# Swapping side chains on a minibinder for a Mycobacteriales protein

The target is the mycothiol-dependent maleylpyruvate isomerase metal-binding domain-containing protein from Mycobacteriales.

Target sequence: MIECCAALDDEQWAAPSAAPGWSVAEVVIHMTILARAVATPGAAAFAATRDLERLNEQLVDDKRSHTTKHVLPEFETWSRRGERALSLITAPGLRRIGFPVGELGWYRLDLVPAMLIFDWHTHLRHDIAAALDLAPPPTDPLRMSAVTTWLTALLERSHREALAWLDAPVALTLTGPGGGTWRIESRSGRLRVRPGQAAGAAAHIAALALEFPQWATRRLPWRAGAVAITGDAELGARVLDSINLV

Starting minibinder, the first template: GPSDEETEKVANYLITVAEYQFKDASDDDKEEKKKSFIKFVEVFLSLFGLGHIADKVFKKILKII

Folding the sequences together gives this model.
């Protein structure tokens, strides 16, 4: 996954990424910090914060380094340690325990691998490779399934207030690797984003699974993506306008 | 293992989670959420070798939740 960075020169490491305010090196430093958090008590800071974006900026600032030689080896070290920690927390006795992620809500521990896969997929593909005009790193149906699993869980748990106005079901169909159909419903102040049939939904949103991380995280305006709405077009557009996944 | 200062920061973060998540306890799922949080803290402290602060941390957390 990180192999696209193995041949980068010093100028490329220092170049601006597509993540505002971060160089290419700083994006990889962020990815390393997240892997490290999974393997250390530092995870408590991510659980306790009310502003994940500010925490991420602070942690990258604290680790900002003028030597890029250590950026990739540090990531490889912490991703390996993170993988071992993930094996422990996804064991049958632990995997369903709830874990708070700052202001974004509660998630089962078995979603932590999907969270990391999403973070690394999106940063490597859209913030580094695209910014440096490199071929996108390869993906596969299993990685994309993890990406869409995390993003739909994040939508459900972090958008209760943003979608509280929703008074009819909306279907989201993602085509391609990791795709499927989810129903989005708000009822009695609870948001549900669950796999389900599109039938009976007031609006139907069709999009590409590979584009979903881009517009759902506001890296691409959804109107610029391959997104089509049938049924109640105003309703579908309003749901799309309400989505801002970090 | 973590330093005494790192250990205290972790304890304070866990207490802060309890405050933020249970401060306005009007949720019908409160008892299930409490049980899940208690288990999370227990597992977290055990995984990172912080069992020695468990009594102190739980004393404060149970007062909040």
């Amino acid at each position: 996954m990180i192999e696209c960075c193995a041949a980068l020169d010093d100028e490329q490491w220092a170049a601006p990424s597509a993540a505002p305010g971060w160089s290419v090196a700083e994006v990889v430093i962020h990815m390393t910090i997240l892997a490290r958090a999974v393997a250390t008590p530092g995870a408590a800071a991510f659980a306790a914060t009310r502003d994940l974006e500010r925490l991420n900026e602070q942690l990258v600032d604290d680790k900002r380094s003028h030597t890029t030689k250590h950026v990739l080896p540090e990531f490889e070290t912490w991703s390996r340690r993170g993988e071992r920690a993930l094996s422990l927390i996804t064991a049958p006795g632990l995997r369903r325990i709830g874990f708070p992620v700052g202001e974004l809500g509660w998630y089962r521990l078995d979603l932590v691998p999907a969270m990391l896969i999403f973070d690394w997929h999106t940063h490597l593909r859209h913030d580094i490779a695209a910014a440096l005009d490199l071929a996108p790193p390869p993906t596969d149906p299993l990685r994309m399934s993890a990406v869409t699993t995390w993003l739909t869980a994040l939508l459900e748990r972090s958008h209760r207030e943003a979608l509280a106005w929703l008074d009819a079901p909306v279907a989201l169909t993602l085509t391609g690797p990791g795709g499927g159909t989810w129903r989005i419903e708000s009822r009695s102040g609870r948001l549900r984003v669950r796999p389900g049939q599109a039938a009976g939904a007031a609006a139907h949103i069709a999009a590409l699974a590979l584009e979903f991380p881009q517009w759902a995280t506001r890296r691409l305006p959804w109107r610029a993506g391959a997104v089509a709405i049938t049924g109640d077009a105003e309703l579908g557009a309003r749901v799309l306008d309400s989505i801002n996944l970090v | 293992g973590p330093s005494d200062e790192e250990t205290e920061k972790v304890a304070n973060y866990l207490i802060t989670v309890a405050e933020y998540q249970f401060k306005d306890a009007s949720d019908d799922d409160k008892e299930e959420k409490k049980k899940s949080f208690i288990k999370f803290v227990e597992v977290f402290l055990s995984l990172f070798g912080l069992g020695h602060i468990a009594d102190k941390v739980f004393k404060k957390i149970l007062k909040i939740i």

All structures here are computed, and the effects on binding are predictions that no experiment has tested.

## Along the binder's first two helices

What happens with K33R+F48N? Both swaps are in the binder's second helix, where K33 rests against the target's W106 and F48 covers the target's A39, T40 and P41.

Result: The pair is predicted to strongly destabilize the complex, so the template stays. The variant has no reliable modeled placement, and its contacts cannot be read. Trading a broad hydrophobic ring for a small polar amide is a plausible cause, though the arginine may contribute.

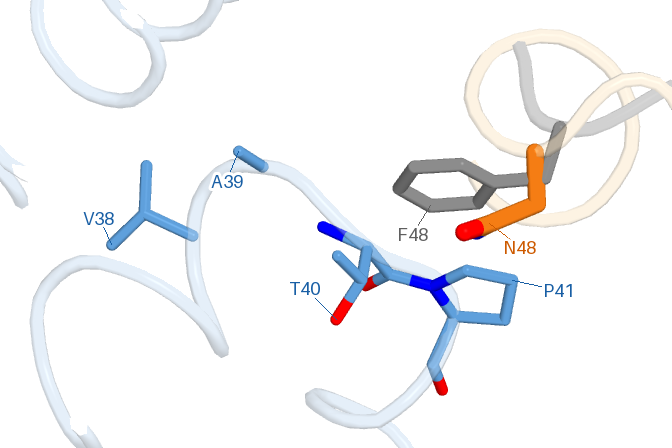
F48N laid onto the earlier design's pose, with the old side chain in gray, the new one in orange and target residues V38, A39, T40 and P41 in blue. Throughout, dashed lines are the polar contacts of just the one model drawn; a bond that most other predictions lack is treated as absent in the text.

What does Y13E do in the binder's first helix? The tyrosine lies across three target alanines, A44, A45 and A48.

Result: This swap is predicted to stabilize the complex greatly, and the variant becomes the template. E13 still touches all three alanines and adds a hydrogen bond to the backbone of A45. Alanine side chains offer no polar partner, so reaching the backbone may be the advantage.

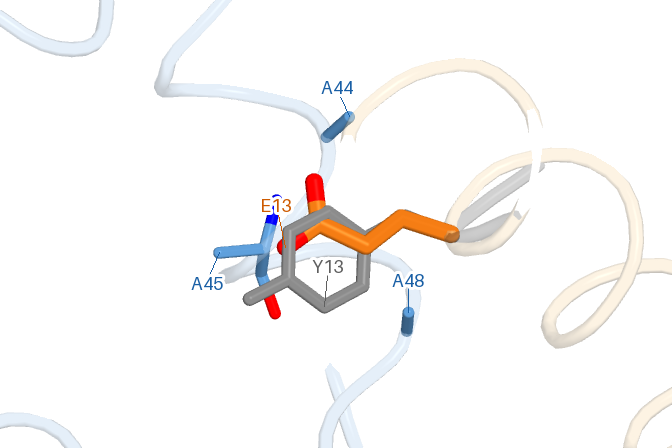
Y13E beside target residues A44, A45 and A48.

How does Y20R+Q21Y fare, farther along that helix? The binder's Y20 touches the target's A48 and R50, hydrogen-bonding to the latter. Its neighbor Q21 meets the target's P100 and W106, with a hydrogen bond to the tryptophan.

Result: The prediction is a less stable complex, and neither swap is kept. R20 bonds to the target backbone at A48 and T49, while Y21 stays against P100 and W106 and bonds to the backbone of the target's G102. However, R20 puts a positive charge next to R50, and repulsion may outweigh the new bonds.

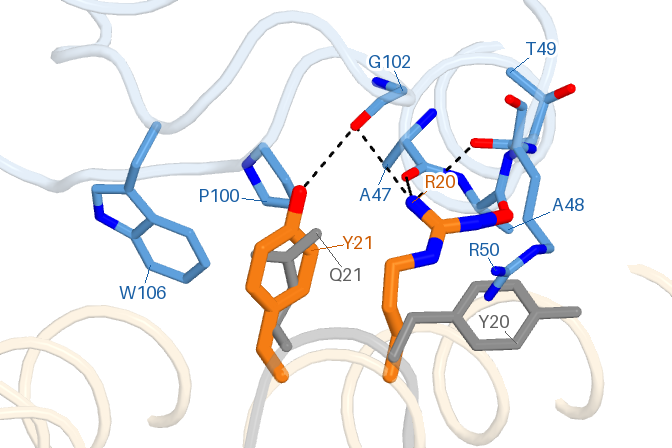
Y20R+Q21Y among target residues A48, T49, R50, P100, G102 and W106.

## Hydrophobic side chains facing the target

What about F22R+F48Y? The binder's F22 leans on the target's W106, and F48 sits over the target's A39, T40 and P41.

Result: Together they are predicted to destabilize the complex, leaving the template unchanged. Y48 keeps the old partners and hydrogen-bonds to the backbone of the target's V38, and the binder's D24 gains a salt bridge with the target's R50. But R22 finds no lasting contact, and the binder's Q21 stops packing against W106. Poorer coverage of that tryptophan could be the cost.

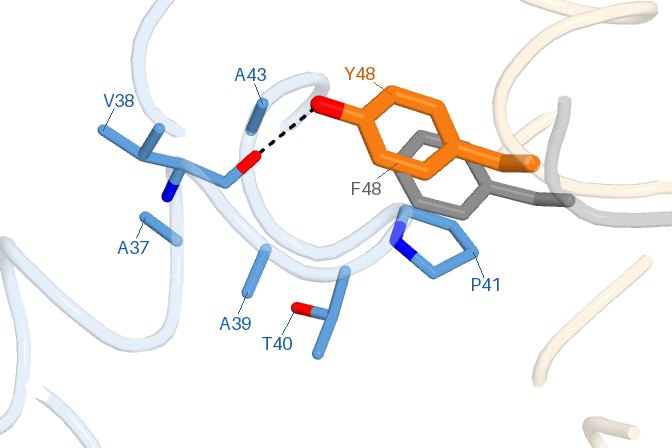
F48Y near target residues V38, A39, T40 and P41.

What is the effect of L47E in the binder's second helix? The leucine only grazes the target's L88 and I89.

Result: The glutamate is predicted to destabilize the complex and is dropped. E47 just brushes L88. Little contact is lost, so the penalty may come from placing a charge beside hydrophobic side chains that cannot replace its surrounding water.

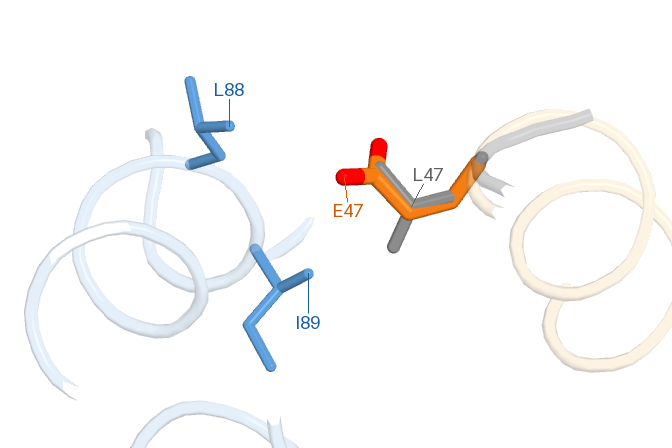
L47E next to target residues L88 and I89.

How does the complex respond to Y20E+F22W? In the template, Y20 contacts the target's A48 and hydrogen-bonds to its R50, while F22 meets its W106.

Result: Destabilization is predicted, and the template holds. E20 forms a salt bridge with R50 but no longer reaches A48, and W22 remains against W106. The charge pair may not repay the loss of the tyrosine ring, or the bulkier W22 may fit less well.

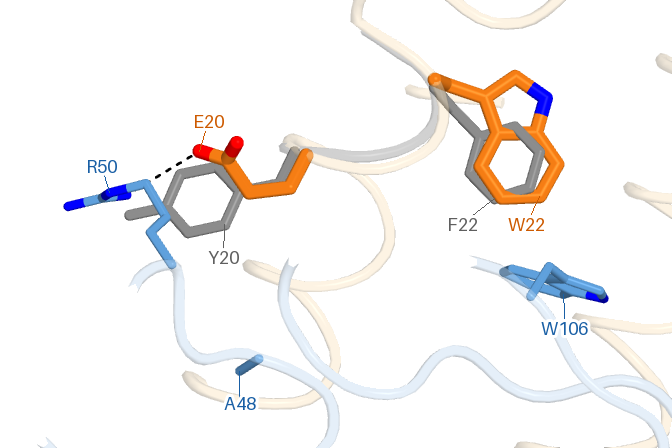
Y20E+F22W with target residues A48, R50 and W106.

What comes of K33I+L47M? The binder's K33 lies along the target's W106, and L47 skims the target's L88 and I89.

Result: A large predicted destabilization rules this variant out. M47 settles against I89 and the binder's F44 picks up the target's A43, but I33 has no consistent partner. A short, branched isoleucine may lack the reach that lets lysine lie on the tryptophan, although the two swaps cannot be separated here.

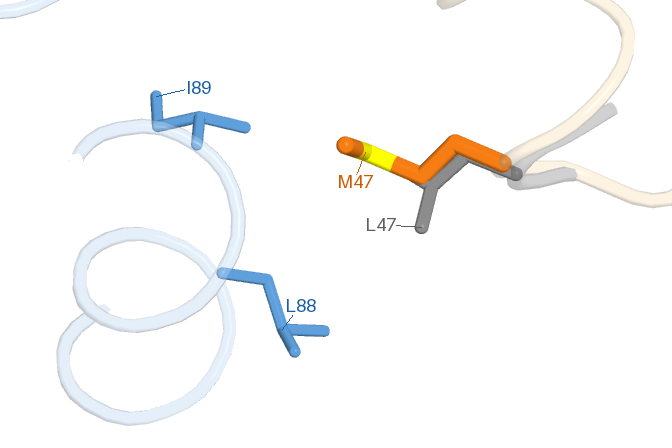
L47M alongside target residues L88 and I89.

## The binder's loops and first helix

What follows from K23Q+D28E? Neither K23, in the binder's first helix, nor D28, in the loop after it, makes regular contact with the target.

Result: The pair is predicted to stabilize the complex, and both swaps join the template. E28 forms a salt bridge with the target's R190, while Q23 has no steady partner in this model. The binder's Q21 also gains a bond to the target backbone at G102, and its S36 nestles against the target's G98. Glutamate's extra methylene plausibly brings the charge within reach of R190, though E28 is not tested alone.

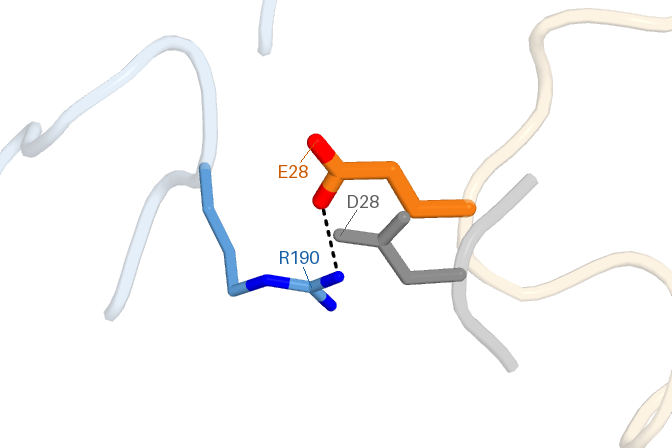
D28E and target residue R190.

Where does P2Y+V17A lead? P2, in the binder's opening loop, has no lasting target contact, while V17 in the first helix touches the target's A47, A48 and P100.

Result: These swaps are predicted to stabilize the complex and are carried forward. Y2 rests on the target's P41, and A17 keeps A47 and A48 but gives up P100. The binder's E13 and Y20 both leave A48, with Y20 now meeting the target's T49, G102 and E103. Aromatic rings often pair well with proline, and a smaller residue at 17 may let the helix settle differently. Either could explain the gain.

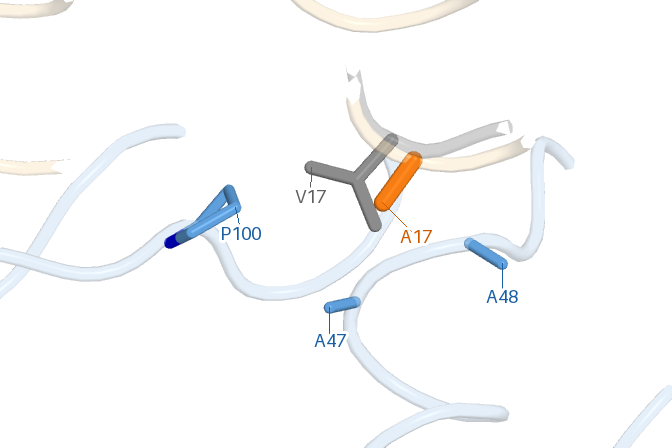
V17A facing target residues A47, A48 and P100.

## Around the target's P41 and W106

What does L50F change? This leucine, in the binder's third helix, also touches the target's P41.

Result: Predicted stability is about the same, so the template keeps leucine. F50 meets the same proline, suggesting that either hydrophobic side chain serves.

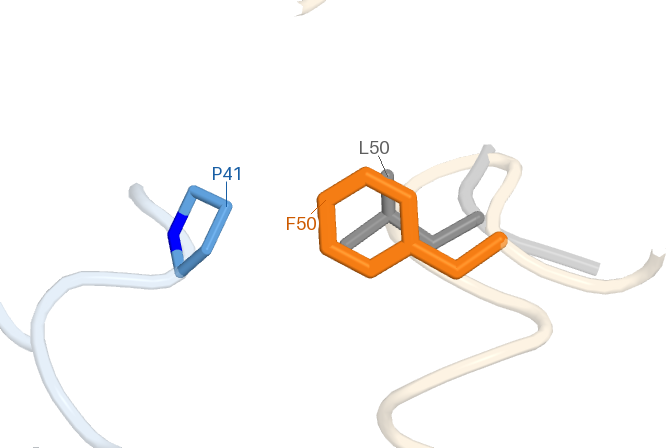
L50F beside target residue P41.

How about shortening a binder side chain with Q21N? The glutamine lies against the target's P100 and W106, and hydrogen-bonds to W106 and to the target backbone at A47 and G102.

Result: The swap is predicted to leave stability essentially unchanged and is not adopted. N21 retains the packing but none of those hydrogen bonds. They may be worth little, or shifts elsewhere may compensate, including a new bond from the backbone of the binder's Y20 to the target's R50.

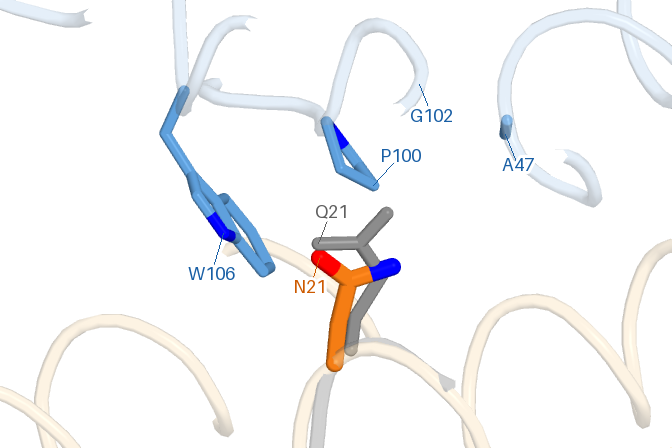
Q21N among target residues A47, P100, G102 and W106.

What happens with F37W+L50H? F37, in the binder's second helix, sits against the target's P100 and W106, and the binder's L50 against the target's P41.

Result: The complex is predicted to be severely destabilized, and both swaps are discarded. No dependable bound arrangement emerges, so contacts cannot explain the loss. Tryptophan might be too large for its space, or histidine too polar for the proline contact.

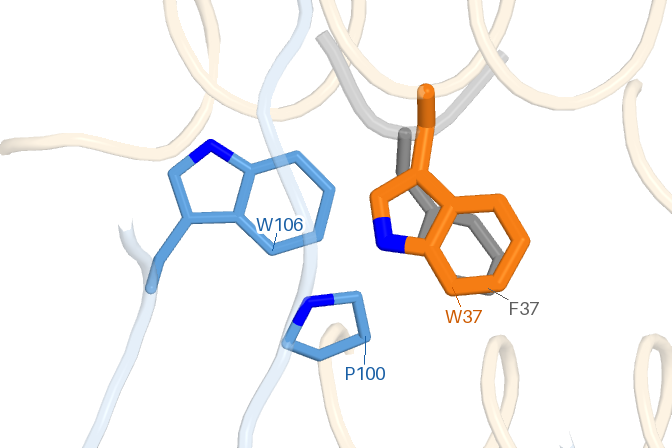
F37W with target residues P100 and W106.

What does K33F do by itself? The binder's lysine runs alongside the target's W106.

Result: Phenylalanine is predicted to destabilize the complex, so lysine stays. F33 still touches W106, but the binder's Q21 and F22 no longer pack there. The rigid ring may displace its neighbors, at a cost that new contacts from the binder's E13 and F40 apparently do not cover.

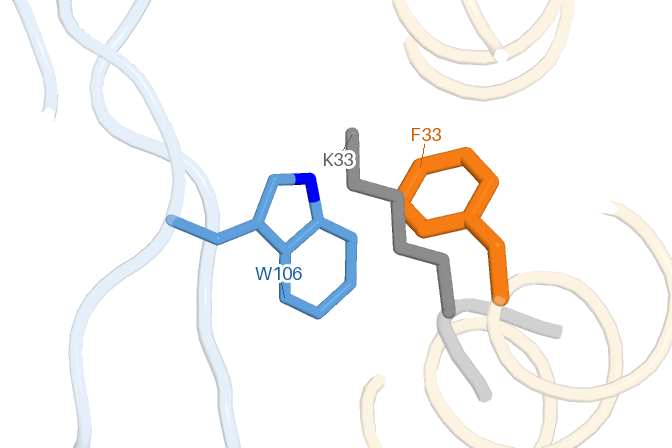
K33F next to target residue W106.

## Near the target's R50 and R190

How does Y20I+D29E compare with the template? The binder's Y20 spans the target's T49, R50, G102 and E103, and its loop residue D29 forms a salt bridge with the target's R190.

Result: This combination is predicted to destabilize the complex and is set aside. I20 touches the target's A48, T49 and R50 but misses G102 and E103. E29 loses the bridge and only grazes the target's R160, while the binder's Q21 and F22 lose their packing against the target's W106. Any of these losses could matter.

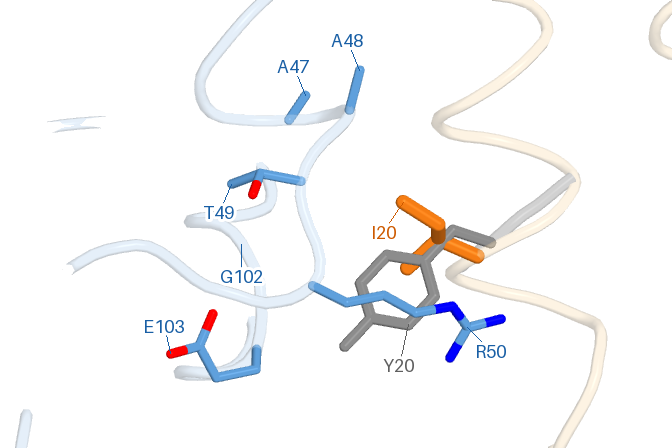
Y20I near target residues A48, T49, R50, G102 and E103.

What is the effect of Q23K+G51E? In the current template, Q23 hydrogen-bonds to the target's R50, while G51, in the binder's third helix, has no regular target partner.

Result: The swaps are predicted to destabilize the complex, and the template stands. Neither new side chain holds a target contact. The binder's Y20 also loses the target's T49, and its Q21 loses the bond to the target's A47. Lysine cannot accept a hydrogen bond from arginine and shares its charge, which may explain the loss, though G51E could also contribute.

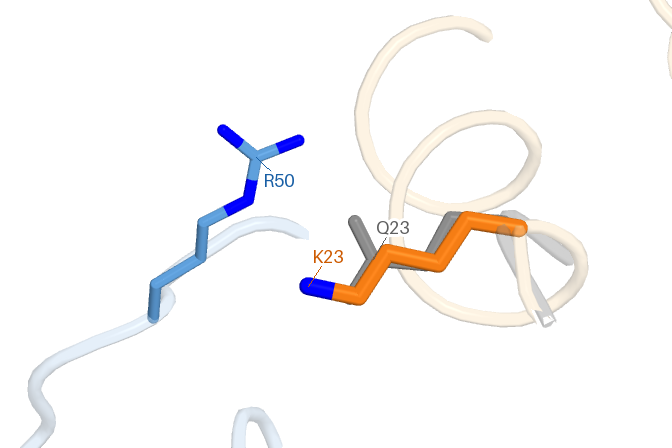
Q23K and target residue R50.

## What this target wants from a binder

The best design carries P2Y+Y13E+V17A+K23Q+D28E. Its interface is modeled with confidence, and its complex is predicted to be far more stable than the starting one.

Final sequence: GYSDEETEKVANELITAAEYQFQDASDEDKEEKKKSFIKFVEVFLSLFGLGHIADKVFKKILKII

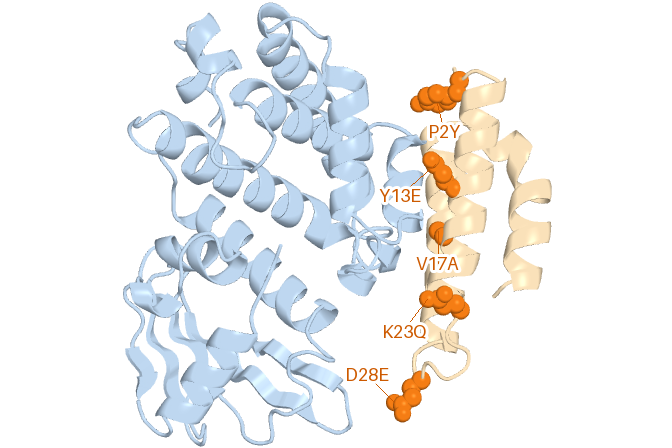
The whole final complex, with the target in pale blue, the binder in pale orange and the side chains that differ from the start as orange spheres.

The predictions favor a binder that covers two largely hydrophobic patches. Binder residues Y2, V10, F44, F48 and L50 surround the target's P41, while binder residues Q21, F22, K33 and F37 gather at its W106. Binder position 50 accepts leucine or phenylalanine, position 21 accepts glutamine or asparagine, and position 33 does best with flexible lysine among the residues tried.

The clearest single preference is glutamate over tyrosine at binder position 13, although its hydrogen bond to the target backbone is absent from the final model. Paired swaps support a small residue at 17 together with tyrosine at 2. They also favor tyrosine at 20 and glutamine at 23 near the target's R50, and the acidic binder residues E28 and D29 facing its R190.

The predictions argue against a negative charge at binder position 47 and, less directly, against positive charges near the target's R50, loss of packing around its W106, and replacing the binder's F37 or F48. An added hydrogen bond or salt bridge is no guarantee of a predicted gain, particularly when packing is lost along the way.